# Fitting a minibinder to a bacterial ASCH domain

An isoleucine sits next to a proline on a surface loop of our target, a bacterial ASCH domain-containing protein, offering a greasy foothold among charged side chains. Facing it is an 88-residue minibinder with three helices. Every structure and outcome here is a model's prediction, untested by experiment.

Target sequence: MEDLFDEEPKNFIISIKPNYALKIIDGVKTVELRRRFPVDNIKGGKVIVYASSPIKEIIGYAIIESVEKLSVAKLWRKYNKEACVEKDFFNTYFEGVEEGYAVSLSHPVKLELPIDVKSLEKKYKISAPQSYCYASAKILKAIGV

Starting binder: SQAELRAALRRLLREMQAALAAVQRRNRRRRRRGGRDRRRARARELALKELAETAKYKLVYRGRALYPLSPAIVEGIWREFEAVLRQQ

Here is the predicted structure of the unmutated complex.
Amino acid sequence: MEDLFDEEPKNFIISIKPNYALKIIDGVKTVELRRRFPVDNIKGGKVIVYASSPIKEIIGYAIIESVEKLSVAKLWRKYNKEACVEKDFFNTYFEGVEEGYAVSLSHPVKLELPIDVKSLEKKYKISAPQSYCYASAKILKAIGV
Amino acid sequence: SQAELRAALRRLLREMQAALAAVQRRNRRRRRRGGRDRRRARARELALKELAETAKYKLVYRGRALYPLSPAIVEGIWREFEAVLRQQ
Repeated sequence: MEDLFDEEPKNFIISIKPNYALKIIDGVKTVELRRRFPVDNIKGGKVIVYASSPIKEIIGYAIIESVEKLSVAKLWRKYNKEACVEKDFFNTYFEGVEEGYAVSLSHPVKLELPIDVKSLEKKYKISAPQSYCYASAKILKAIGV
Repeated sequence: SQAELRAALRRLLREMQAALAAVQRRNRRRRRRGGRDRRRARARELALKELAETAKYKLVYRGRALYPLSPAIVEGIWREFEAVLRQQ
């Protein structure tokens, strides 16, 4: 009974290399591949895209459509094109693990003005995540969601 | 000054593009070595391409160039490009 009231989808900030971050926001990259990602209460949540060094800015967000846990071989076969990933990078990223996660994304939104890491830390009290973190209501309000 | 930072980044982008073209010509002329060496050369080339596109993004995002630059961003782009260029 009580648990039914806490089933809102989770929202995230992900850290990602600038070229992939751009492809997500441009709608070219519709799947993000991860070694770890939560699978519960995810659909409909927002993924806030933090473009990592050397950019170090939040540049936009997208909506999570699904998260699938799959074998590494299946991740490549099913999603390499949508993830916009080269085979060598993929093999290096997934070295040592047997399964990973495909995060399907839609409805990318570009921010008119990016939020740099200094503003995140100073105004919003958020450190840039190494991989991902949950997004607070404060940062969601800052990006207009 | 944003005008000075943008001019600096434009100059760096030209240098980056020239360096990338040279790497691409060298990789095209070389016979395949071992599989590891070929993968390393391709990965290096891709990393250089990505950094040049990042610089271009900061100059012309959405065609309006609305993103402010800082010396840290301009220096960071060059530093990472130079580090990748030195890889063997």

The isoleucine is the target's I55 and the proline is P54. At the start, the binder's L51, T54 and K58 on helix 2 and I77 and E80 on helix 3 rest against this pair, while the loop between those helices reaches the target's K110 and P114. Each variant is made from the running best, initially this starting binder.

## The connecting loop and the I55 patch

R64G is predicted to weaken binding, and it is dropped. The binder's R64 lies in the connecting loop with no lasting target contact, yet the glycine version cannot be placed reliably. Contacts do not explain this, though glycine may make the loop too flexible.

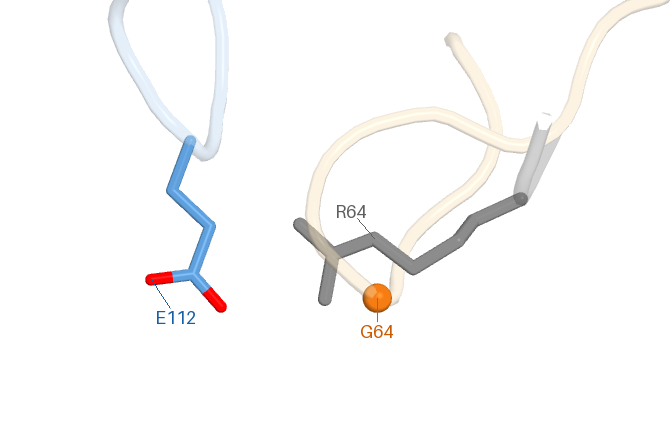
R64G laid onto the earlier pose near target E112, with the old side chain gray, the new residue orange and the target blue. Each close-up shows one of several predicted models, with close polar atoms joined by dashes; a bond that most other predictions lack is treated as absent in the text.

G35S+K58Y+Y67L brings a large increase in predicted affinity and becomes the running best. On helix 2, Y58 gives up lysine's salt bridge to target E57 but still lies against I55, a good partner for a broad ring. In the loop, L67 meets target K110, where the tyrosine met P114. Position 35 stays off the interface.

Elsewhere, binder Y57 gains contact with target D26, and binder I73 with target I55. Better packing is a plausible cause, but no single edit can take the credit.

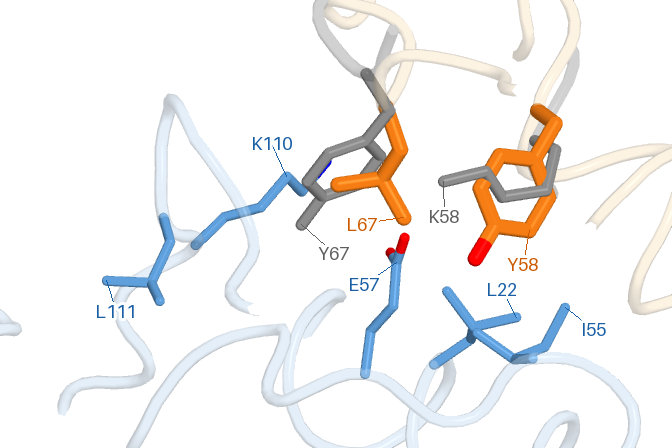
Y67L and K58Y among target L22, I55, E57, K110 and L111, with the old binder laid onto the new pose.

## Helix 3 and the target's proline

R64K+I73Y+I77F is far inferior by the score. On helix 3, Y73 keeps target I55 and adds a hydrogen bond to E57, while F77 presses on target P54, which isoleucine only grazed. Loop position 64 remains unengaged. However, the binder shifts, and its E50, T54 and Y57 lose their packing on target N19, I55 and D26, respectively. The bulkier rings may lever helix 2 out of place.

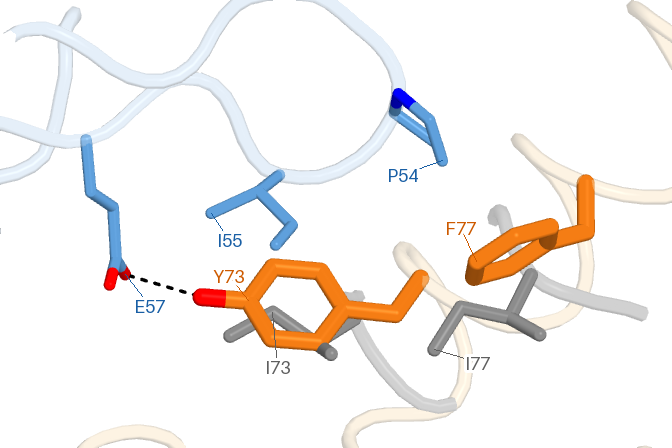
I73Y and I77F beside target P54, I55 and E57.

R42N+G76I+I77L is computed to be strongly unfavorable. On helix 2, neutral N42 cannot keep arginine's salt bridges to target E86 and D88. On helix 3, I76 settles against target P54, while L77 only brushes I55. The binder's loop gains contacts, but its Y57 loses a hydrogen bond to target D26. The lost polar pairings may outweigh the added packing.

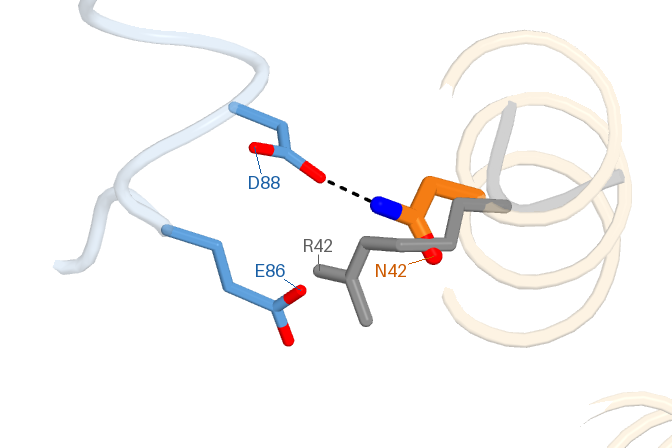
R42N opposite target E86 and D88.

## Helix 2 and the loop that follows

With R42M+L46F+Y58D, predicted affinity decreases sharply, and no dependable pose emerges. These helix 2 edits remove the arginine paired with target E86 and D88, enlarge a leucine that skims target E86, and replace the ring on target I55. Aspartate seems a poor match for that greasy spot near the target's acidic E57, though its effect is not isolated.

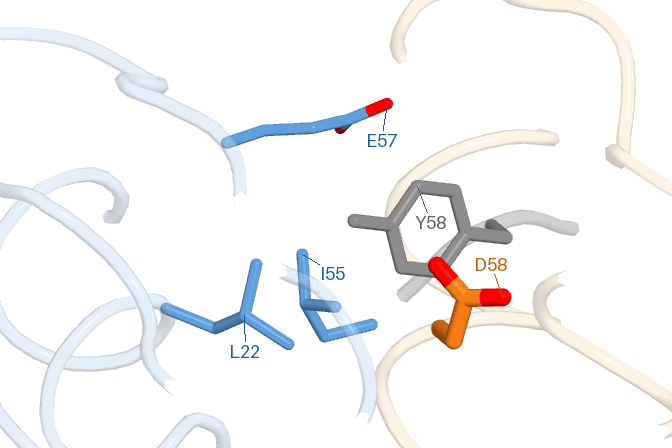
Y58D with target L22, I55 and E57.

A65P is predicted to strengthen binding and is carried into the running best. Neither alanine nor proline at this binder loop position makes a stable target contact, so contacts offer no explanation. Proline restricts the backbone and may hold the loop in a useful shape.

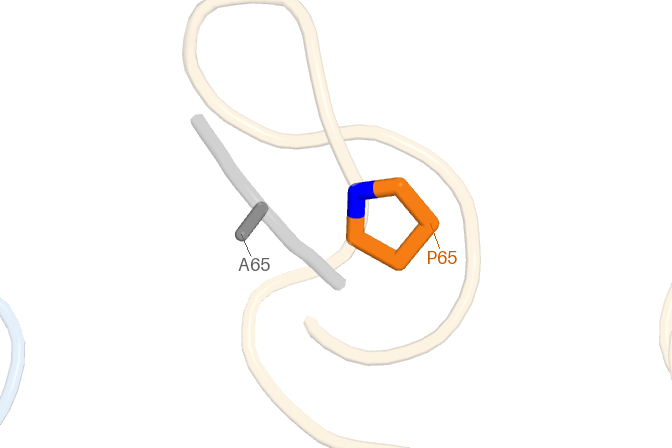
A65P with the old binder laid onto the new pose and no target residue near enough to draw.

L51W+T54I+Y58H is predicted to be very harmful, leaving the binder's placement uncertain. In the running best, binder L51 rests on target P54, and binder Y58 spans target L22 and I55. Between them, T54 nestles against target P18, L22 and I55 and hydrogen-bonds to the backbone of N19. Isoleucine lacks threonine's hydroxyl, tryptophan adds bulk and histidine is smaller than tyrosine; any of these could spoil the fit.

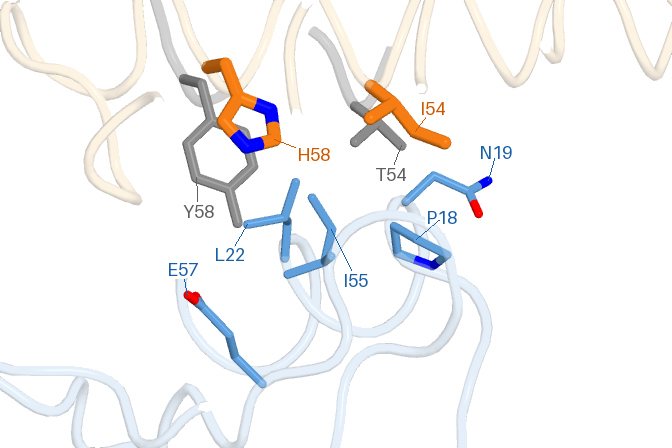
T54I and Y58H among target P18, N19, L22, I55 and E57.

L51I+R62Y+L67V is predicted to weaken binding greatly, and the model finds no convincing pose. Beforehand, binder L51 contacts target P54, while in the loop R62 skims target D26 and V28 and L67 lies against target I59 and K110. Side chains that branch closer to the backbone may fail to reproduce the leucines' fit, but the new tyrosine could also contribute.

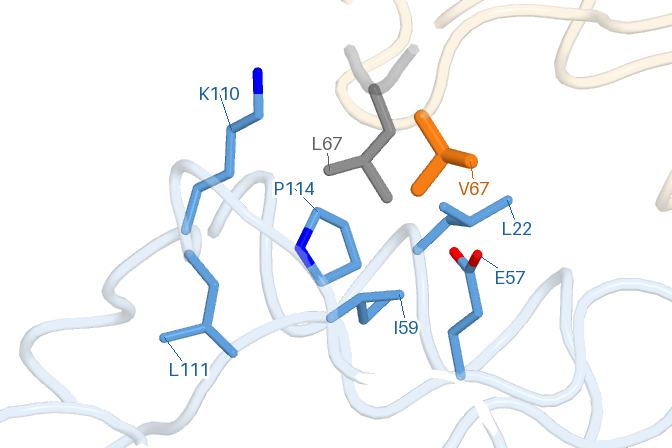
L67V surrounded by target L22, E57, I59, K110, L111 and P114.

Y58L is inferior by the score. Leucine only grazes target I55, whereas tyrosine covers both I55 and L22. Helix 3 gains contacts with target P54 and S53, but binder T54 loses target L22 and binder L67 loses target K110. This lone edit suggests that greasiness is not enough at 58, and that reach and shape also matter.

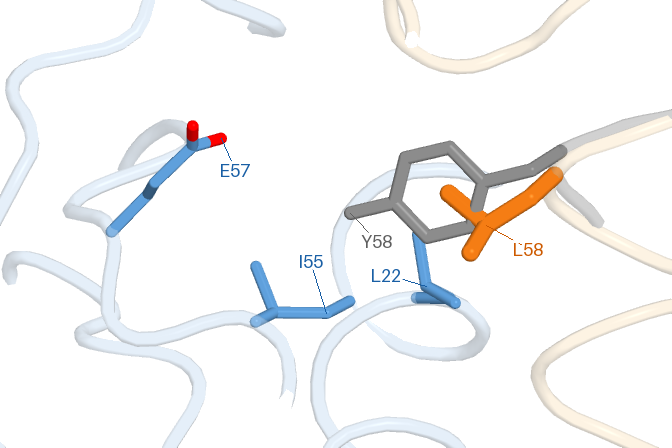
Y58L facing target L22, I55 and E57.

R11E+L46M+Y58K is computed to be highly unfavorable, with no reliable bound arrangement. Binder R11 is on helix 1, off the interface, while L46 on helix 2 leans on target F89. Restoring lysine at 58 removes the ring from target L22 and I55, a likely cost that cannot be separated from the other edits.

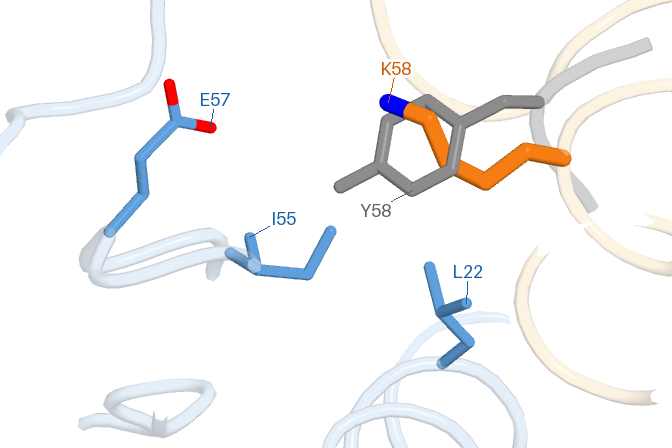
Y58K near target L22, I55 and E57.

## The polar rim and the patch it borders

E53D is predicted to be harmless but no real gain, so the running best keeps E53. This helix 2 glutamate forms a salt bridge with target K23 and a hydrogen bond with target N19. The shorter aspartate keeps only the salt bridge, suggesting that the hydrogen bond is dispensable.

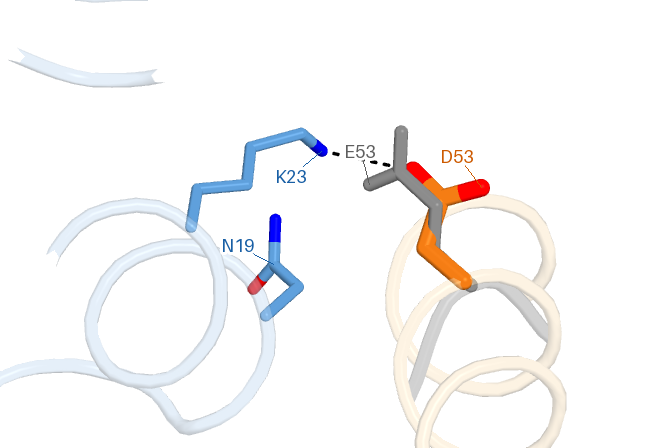
E53D beside target N19 and K23.

L46V leaves predicted affinity about the same and is not adopted. The smaller valine on helix 2 no longer reaches target F89, while binder L66 picks up target D26. Either the F89 contact matters little or the loop compensates.

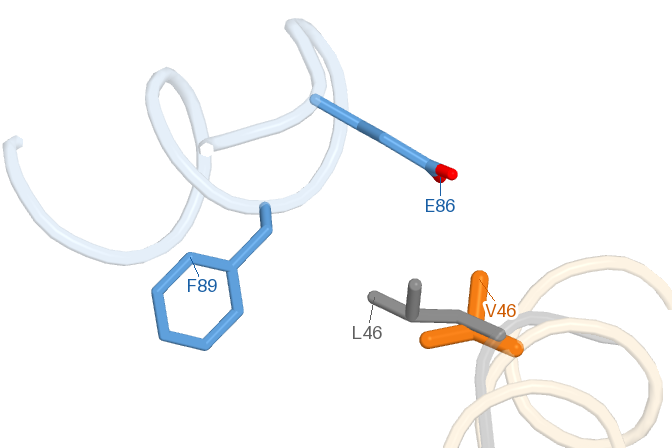
L46V with target E86 and F89.

Y58F+R62Y+I73V causes a steep decrease in predicted affinity, and the pose becomes uncertain. Two binder residues that touch target I55 are trimmed: 58 loses its hydroxyl and 73 a carbon. Loop position 62 also loses its positive charge near target D26. Because R62Y appeared in another poor variant, this does not establish that the hydroxyl is essential.

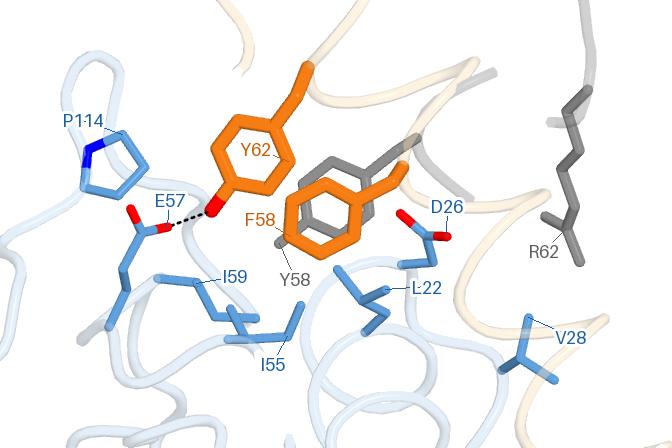
Y58F and R62Y among target L22, D26, V28, I55, E57, I59 and P114.

Q24R+Y58L+W78Y is predicted to be harmful. Binder positions 24 on helix 1 and 78 on helix 3 make no persistent target contact before or after. L58 again loses target L22 and barely reaches I55, and binder Y57 loses its hydrogen bond to target D26. The resemblance to Y58L alone suggests that leucine accounts for much of the decline.

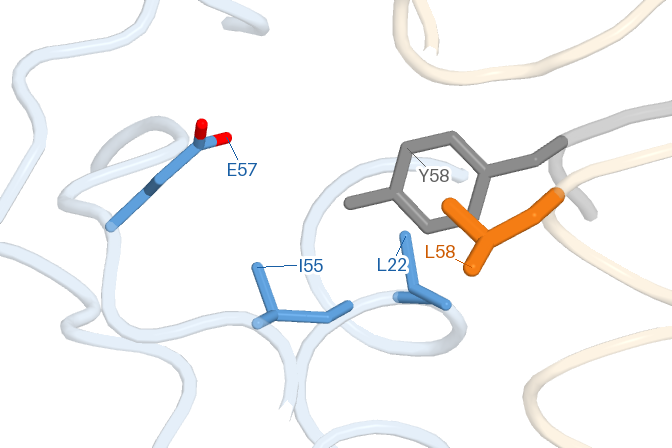
Y58L in this combination, beside target L22, I55 and E57.

R42F is computed to be roughly neutral, and arginine stays. Phenylalanine trades the salt bridge with target D88 for packing against D88 and F89, while binder E50 gains a hydrogen bond to target Y20. This edge of the site seems to accept either a charge pair or a ring.

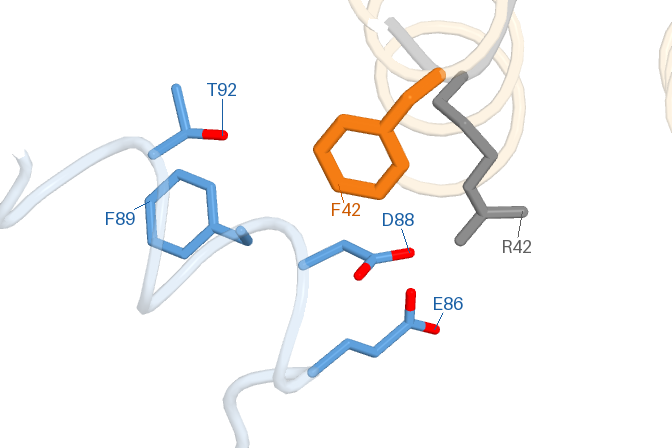
R42F near target E86, D88, F89 and T92.

Y61H is about level with the running best by the score and is not kept. The loop tyrosine packs against target D26 and hydrogen-bonds to it, whereas histidine has no consistent contact. That interaction appears optional, perhaps because binder Y57 also engages target D26.

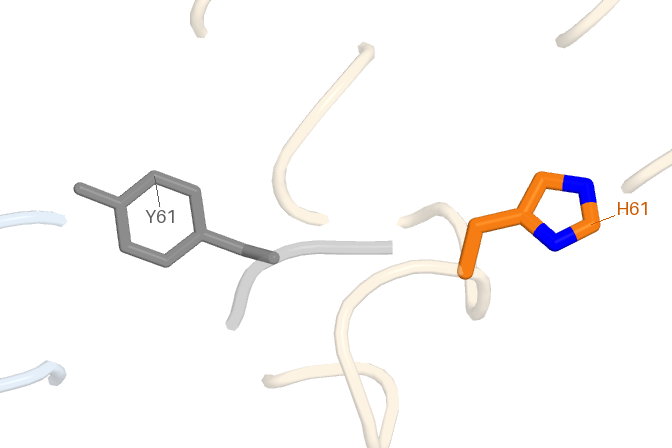
Y61H with the old binder laid onto the new pose and no target residue within drawing range.

## The central face of helix 2

E50R+T54P+I73F is predicted to weaken binding severely, and no trustworthy pose is found. Arginine puts a positive charge where binder E50 paired with target K17. Proline removes the threonine that hydrogen-bonds to the target's N19 backbone and may kink helix 2. On helix 3, phenylalanine adds bulk where isoleucine met target I55. Each is a plausible cause.

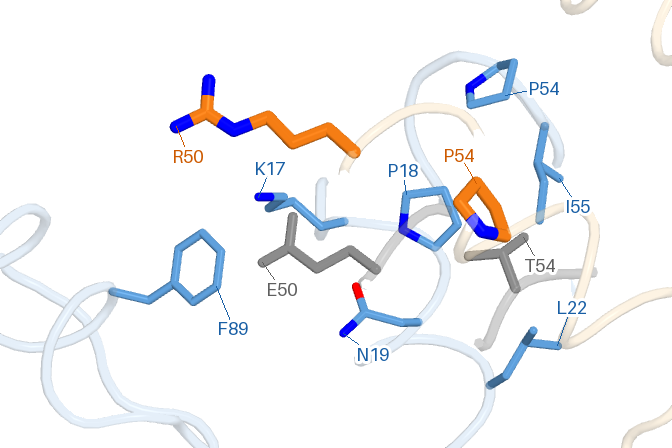
T54P and E50R among target K17, P18, N19, L22, P54, I55 and F89.

For R42K+E50I+Y57H, predicted affinity decreases. Binder K42 keeps the charge but not the salt bridge to target D88. I50 touches target K17 and N19 but cannot form an ion pair. H57 retains target L22 while losing tyrosine's contacts with K23 and D26, and binder T54 slips off target L22. These losses along helix 2 probably add up.

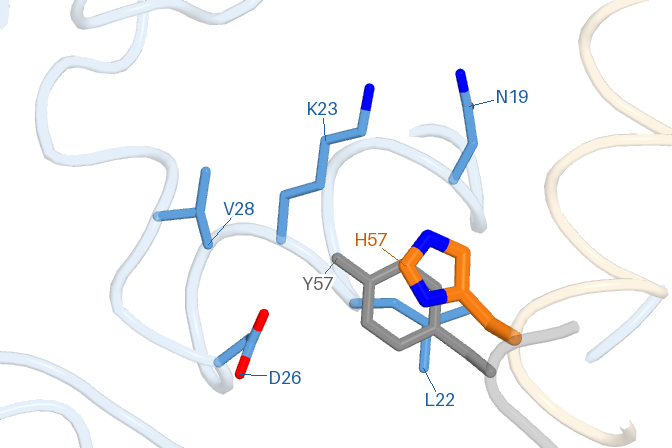
Y57H with target N19, L22, K23, D26 and V28.

Y58Q is far inferior by the score. Glutamine scarcely reaches target L22 and leaves I55. Binder T54 also loses target L22, and binder I73 loses target I55, although the binder's E50, E53 and E80 gain contacts. A flexible polar side chain seems even less able than leucine to hold this hydrophobic cluster together.

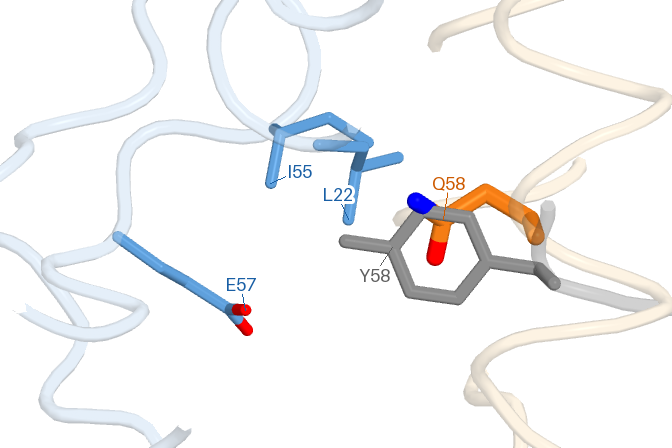
Y58Q opposite target L22, I55 and E57.

## The whole interface

The best design overall carries G35S+K58Y+A65P+Y67L. It is far superior to the start by the score, and its interface is predicted with confidence.

Final binder: SQAELRAALRRLLREMQAALAAVQRRNRRRRRRGSRDRRRARARELALKELAETAKYYLVYRGRPLLPLSPAIVEGIWREFEAVLRQQ

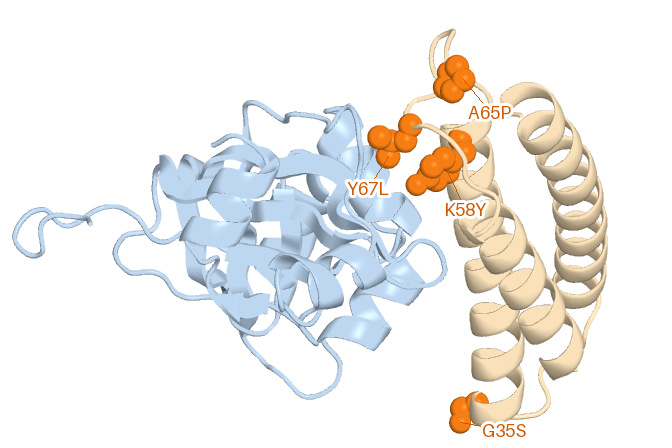
The final complex, with the target pale blue, the binder pale orange and side chains that differ from the start as orange spheres.

The predictions favor a binder that covers the target's L22 and I55 with helix 2. The clearest preference is tyrosine at binder position 58, where leucine is worse and glutamine much worse. Around it, the favored helix has an acidic E50 for target K17, a hydrophobic L51 for target P54, a small hydroxyl-bearing T54 by the target's N19 backbone, and Y57 reaching from target L22 to D26. Support for those neighbors comes from contacts and combined edits, so it is less certain.

Beyond helix 2, the predictions favor proline at binder position 65, leucine at 67 against target I59 and K110, and isoleucines at 73 and 77 against target I55. The rim is more forgiving: binder positions 42, 46, 53 and 61 each tolerate the single edit tried there. The predictions argue against glycine at 64, a smaller or flexible polar residue at 58, and combinations that replace T54, crowd helix 3 with rings or remove several polar pairings at once.